The target is arsenate reductase (glutaredoxin) from Apibacter.

Target sequence: MFIITIYHNPRCSKSREALDFLREKFKEIHIINYMQTGINVDTLKELVNLLQIQPMALVRTNESLWNEQFKDMHLEEIELLEILSKNPQLIQRPVIINGNKAVIGRPKENINLIL

Starting minibinder sequence: QPFRAETWLIGFRANLKAPSVPPEMRREIREVIRRVEAGAITKEELRRFRERLREARRRGDEEELERLLARAQ

A model of the two together, with the target as the first chain:
């Protein structure tokens, strides 16, 4: 059994709900406050791989920054991950990791898929 | 707060590589990038150019689809 990791934004209610859900089940949780620490391209690439998603699914496309500057532009994976790294508010949250499995914890019950 | 044009550069540089962007538009993208780097462009100019770029790409994508469909016949 691995230590559970959560990429957490404390200002986000869905991220807080997911953390509360995890705390009911696990004594030790590795919390990464990525808005404060930053998150680099290599880490984002690993998240996309673990989540088994298209990189665009990691983007919060309802953000005004996205709609103003990037929506409908030609973007390959590398540019997309660079955009997310430089603008972490655009990253879908929370991301929860258990070993080699990951989920976006919206809703928090999605965590059950990787236990 | 000062207008920061640099955040737009990733998107514009990526679109130099888009197959649906015509050569004239690629020259315009390069000029816009130079103006961003020189601090010589307004937010409204960037928005207008982005709209022109999107439309040019859309037309180019439609032309490519038409070519592929014609070849399959």
């Amino acid at each position: 059994m691995f230590i559970i990791t959560i990429y957490h934004n404390p200002r986000c209610s869905k991220s807080r709900e997911a953390l509360d859900f995890l705390r009911e089940k696990f004594k030790e949780i590795h919390i990464i406050n990525y808005m404060q620490t930053g998150i680099n391209v290599d880490t984002l690439k690993e998240l996309v791989n673990l989540l088994q998603i298209q990189p665009m699914a990691l983007v919060r496309t309802n953000e005004s920054l996205w709609n103003e500057q990037f929506k409908d532009m030609h973007l390959e994976e590398i540019e997309l991950l660079e955009i997310l790294s430089k603008n972490p508010q655009l990253i879908q949250r929370p991301v929860i990791i258990n070993g080699n499995k990951a989920v976006i914890g919206r809703p928090k019950e999605n965590i059950n898929l990787i236990l | 707060q000062p207008f920061r044009a640099e955040t737009w550069l990733i998107g514009f540089r990526a679109n130099l590589k888009a197959p649906s962007v015509p050569p004239e538009m690629r020259r315009e993208i390069r000029e816009v990038i130079r103006r961003v780097e020189a601090g010589a462009i307004t937010k409204e100019e960037l928005r207008r150019f982005r709209e022109r770029l999107r439309e040019a790409r859309r037309r180019g994508d439609e032309e490519e689809l038409e070519r592929l469909l014609a070849r399959a016949q």

All structures and binding changes described here are computed predictions, not measurements.

## Mutant 1: E6L

The E6L mutant is expected to bind less tightly than the starting design, which remains the incumbent, the best design so far. Neither glutamate nor leucine at this position in the binder's helix 1 keeps in touch with the target, so the contacts do not explain the loss.

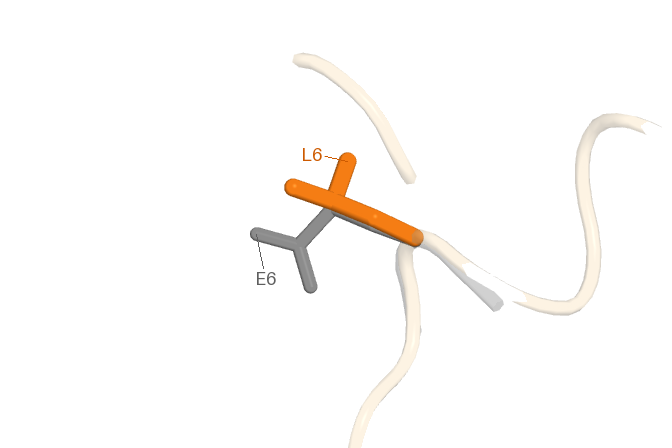
E6L, with the old side chain gray and the new one orange; target residues, blue in close-ups, are too distant to appear here. Only one of the repeated predictions is pictured each time, with dashes for its possible hydrogen bonds; the text counts only contacts that most of the models share.

## Mutant 2: L53I

In a word, the prediction for L53I is neutral. In helix 3, leucine only grazes target M73, whereas isoleucine rests against it, and binder R50 now does too. The extra packing brings no evident benefit, and L53 stays.

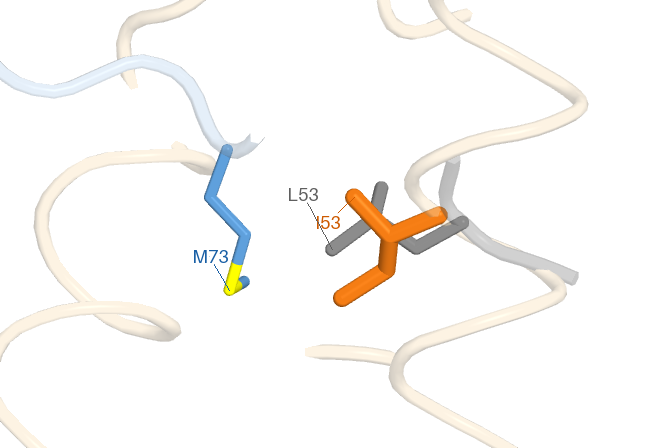
L53I beside target M73.

## Mutant 3: R57A

The binder bearing R57A is predicted to fall far short of the incumbent. From helix 3, the arginine hydrogen-bonds to the backbone of target D72 and lies against target H74. With alanine, no reliable bound arrangement emerges, plausibly because a methyl group has neither the reach nor a hydrogen-bond donor.

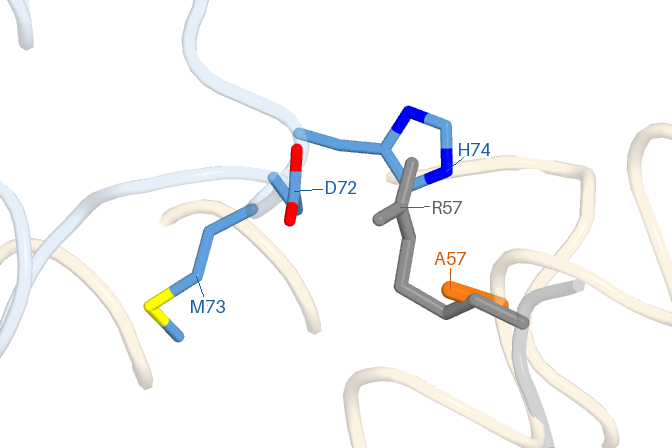
R57A with target D72, M73 and H74.

## Mutant 4: F12L

If F12L is tested, it is expected to come out far behind the incumbent. F12, in helix 1, packs against target M73, and the leucine mutant cannot be placed on the target with confidence. Aromatic rings pair well with methionine, so hydrophobicity alone may not be enough here.

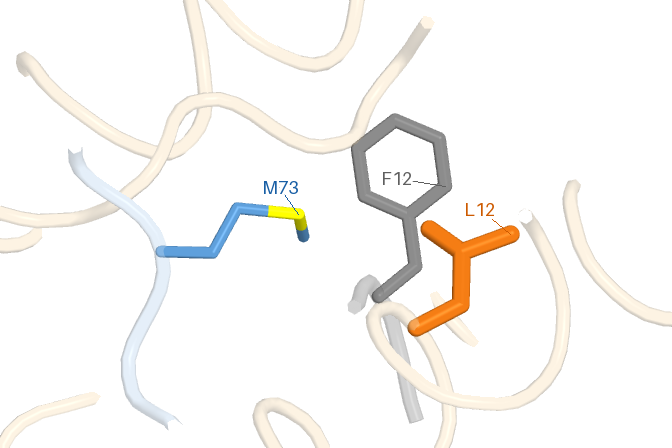
F12L beside target M73.

## Mutant 5: R57Q

The predicted change in binding for R57Q is a large decrease. As with alanine, no dependable complex is found. Glutamine can donate hydrogen bonds, but it is shorter than arginine and uncharged, which may leave it ill-suited to the target loop bearing D72 and H74.

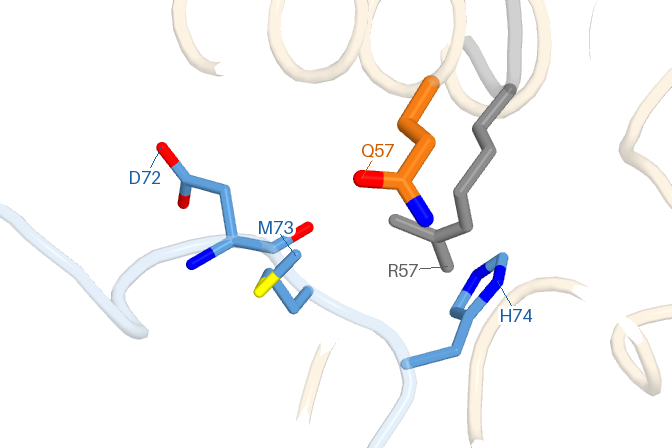
R57Q with target D72, M73 and H74.

## Mutant 6: K43R

For the K43R mutant, the computed affinity improves. Both side chains form a salt bridge from helix 3 to target E68, and binder R47, one turn along, now packs against that glutamate too. Arginine's broad guanidinium group may engage the carboxylate with better geometry. K43R is carried forward in the new incumbent.

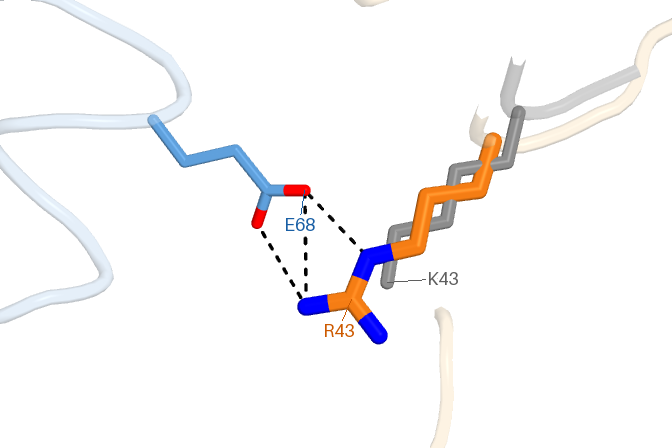
K43R beside target E68.

## Mutant 7: A14K

The A14K mutant is expected to bind far less tightly than the incumbent. A14, in helix 1, sits against target E79. Lysine offers a complementary charge, yet leaves the binding mode uncertain, perhaps because a long side chain fits poorly where a methyl group sat.

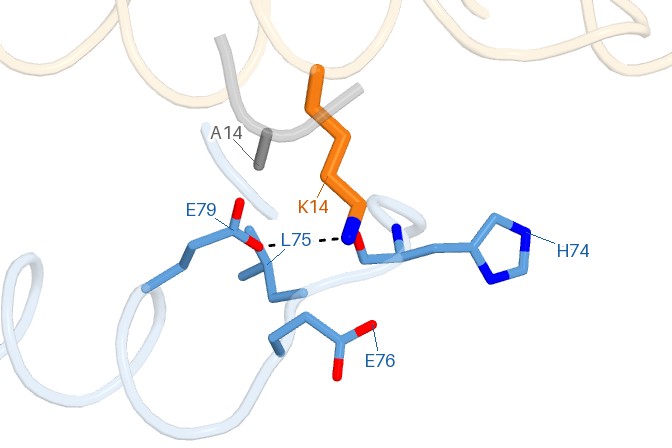
A14K with target H74, L75, E76 and E79.

## Mutant 8: G11V

Summed up in a word, the forecast for G11V is worse. Glycine in helix 1 just brushes target F70, M73 and L75, while valine packs against F70 and M73. Binder T7 also meets target F70, and binder E6 gains packing and a salt bridge with target K86. However, binder W8, I10 and F12 lose their packing with target E68, E82 and M73, respectively. The added bulk probably shifts how the helix sits.

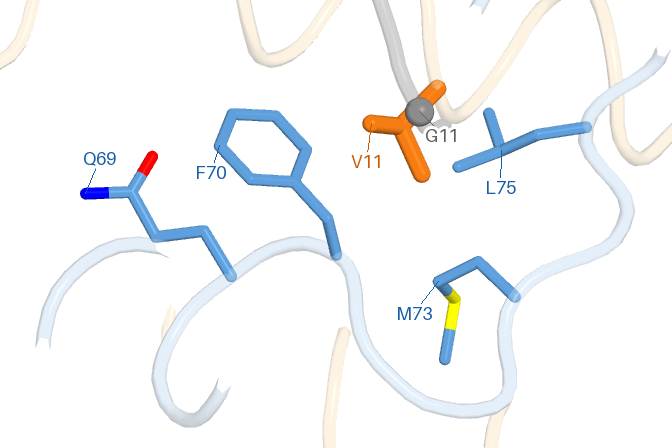
G11V with target Q69, F70, M73 and L75.

## Mutant 9: W8R

The binder bearing W8R is predicted to underperform the incumbent by a wide margin. The helix 1 tryptophan lies across target E68 and Q69, and with arginine there is no trustworthy model of the complex. The broad ring seems to matter more here than another positive charge near E68.

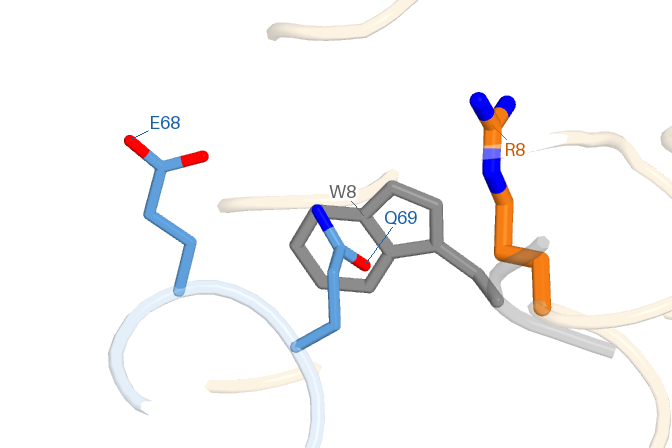
W8R with target E68 and Q69.

## Mutant 10: R43D

Put to the test, R43D is expected to trail the incumbent. The salt bridge to target E68 disappears, and aspartate finds no lasting contact, likely because the two negative charges repel. Binder W8 also loses its packing against E68. New contacts from binder T7 to target F70 and from binder R50 to the backbone of target Q69 do not compensate.

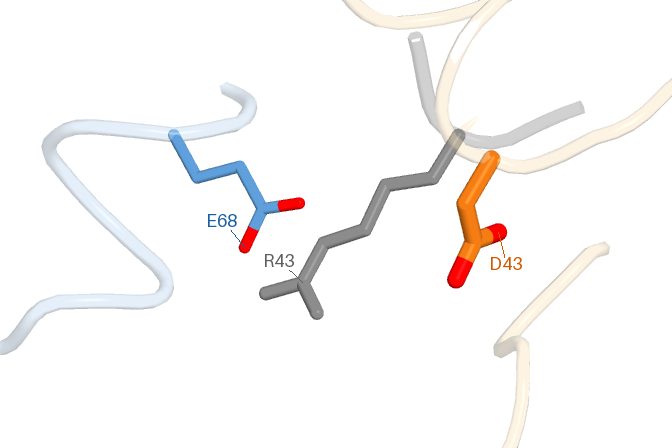
R43D beside target E68.

## Mutant 11: R57T

The computed change in binding for R57T is a decrease. Threonine still touches target H74, which gains hydrogen bonds from binder S20 and D61. But it gives up arginine's hydrogen bond to the backbone of target D72 and its packing against M73, while binder R50 stops packing against target E68. Again, the shorter side chain seems unable to do arginine's whole job.

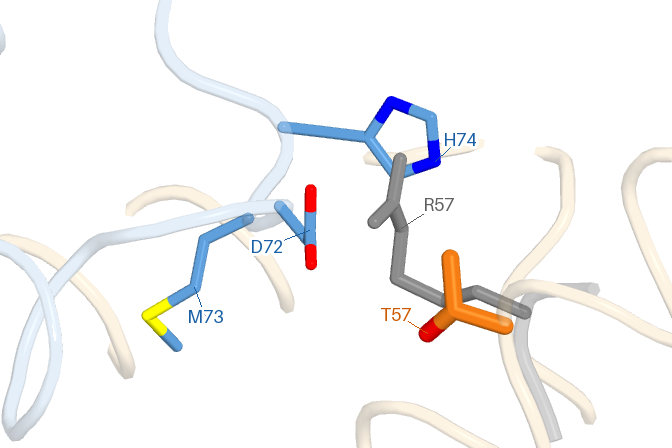
R57T with target D72, M73 and H74.

## Mutant 12: R50S

For the R50S mutant, the modelled affinity declines sharply. R50 reaches from helix 3 to hydrogen-bond with the backbone of target N67, E68 and K71, and packs against E68 and Q69. Serine merely skims target M73 and is probably too short to span the gap.

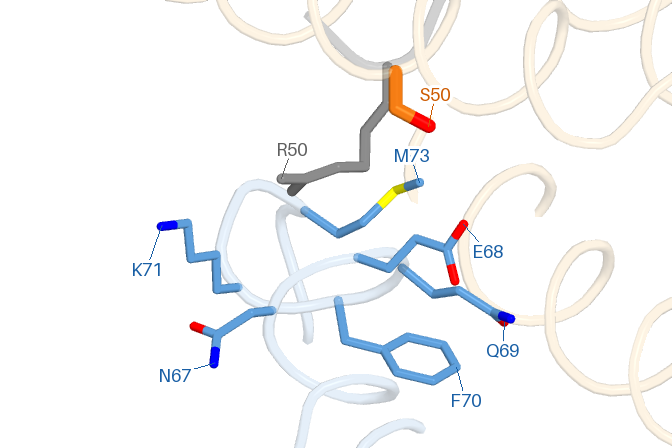
R50S with target N67, E68, Q69, F70, K71 and M73.

## Mutant 13: G11I

The G11I mutant is predicted to bind much more weakly than the incumbent. Glycine makes only glancing contact with target F70, M73 and L75, yet isoleucine yields no convincing bound structure. Taken with the milder loss for the smaller valine, this suggests that helix 1 passes too close to the target to accept a branched side chain.

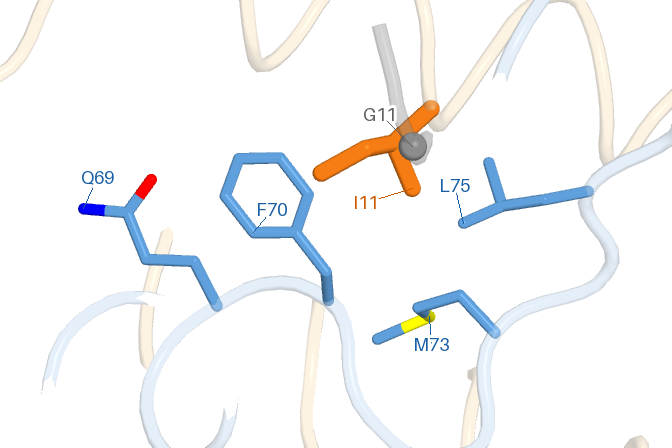
G11I with target Q69, F70, M73 and L75.

## Mutant 14: R50K

The one-word prediction for R50K is better. Lysine keeps the hydrogen bonds to the backbone of target N67 and K71 but drops the one to E68. It still packs against target E68 and Q69, and adds F70 and M73. Its slimmer tip may let it settle more snugly while preserving reach and charge. R50K joins K43R in the new incumbent.

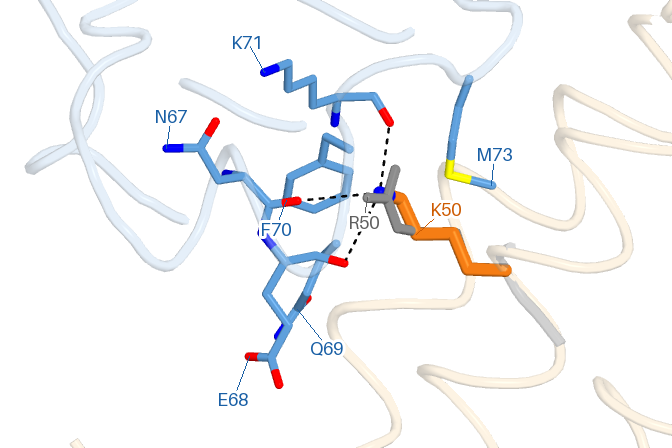
R50K with target N67, E68, Q69, F70, K71 and M73.

## Mutant 15: A14R

The binder bearing A14R is predicted to underperform the incumbent. Where alanine touches only target E79, arginine packs against H74, E76 and E79 and forms a salt bridge with E79. Meanwhile, binder K17 loses its own bridge to E79, and binder R57 parts from target M73. The long side chain appears to displace useful interactions as it adds its own.

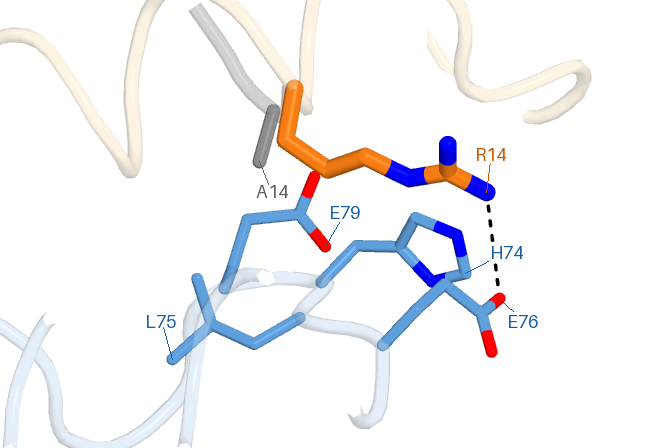
A14R with target H74, L75, E76 and E79.

## Mutant 16: I10A

If I10A is tested, it is expected to finish behind the incumbent. From helix 1, isoleucine spans E79, E82, I83 and K86 along a target helix, whereas alanine reaches only I83. The backbone of binder W8 gains a hydrogen bond to target Q69, and binder R54 a salt bridge to target D72, but the lost packing apparently weighs more.

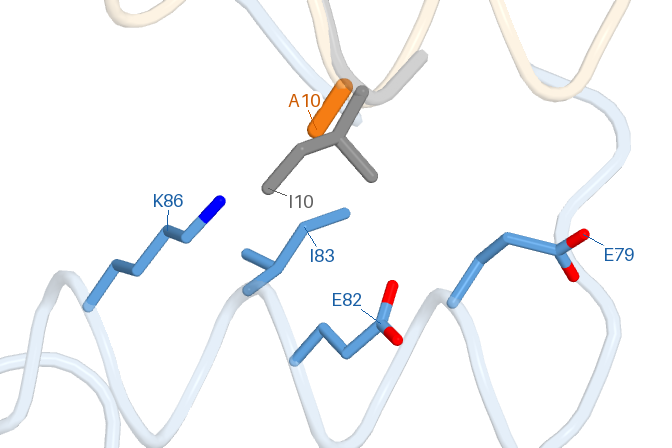
I10A with target E79, E82, I83 and K86.

## What this target wants from a binder

The best design overall carries K43R and R50K. It is predicted to bind far better than the starting design, with a confidently modelled interface.

Final sequence: QPFRAETWLIGFRANLKAPSVPPEMRREIREVIRRVEAGAITREELRRFKERLREARRRGDEEELERLLARAQ

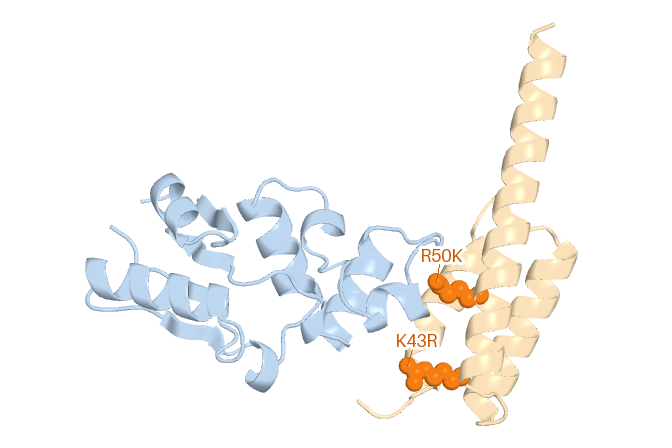
The final complex, with the target pale blue, the binder pale orange and the K43R and R50K side chains as orange spheres.

On the binder's helix 3, the predictions favor long, positively charged side chains. R43 and R47 pair with target E68, and at position 43 arginine is preferred to lysine. At position 50 the preference reverses, with lysine bonding to the target backbone while packing against F70 and M73. Binder R54 rests against target D72, and binder R57, favored over every replacement tried, holds the target loop from D72 to H74.

On helix 1, they favor a close fit of shape: aromatic rings at 8 and 12, a sizeable hydrophobic residue at 10, glycine at 11 and alanine at 14. Binder T7 and N15 contribute hydrogen bonds, K17 a salt bridge and the loop residue A18 some packing, though none of these is varied.

The predictions argue against shortening binder residues 10 or 57, and against serine at 50, an acid at 43, loss of either ring, or added bulk at 11 or 14. A substitution that gains contacts of its own can still lower predicted binding, so it is worth checking what the rest of the interface loses.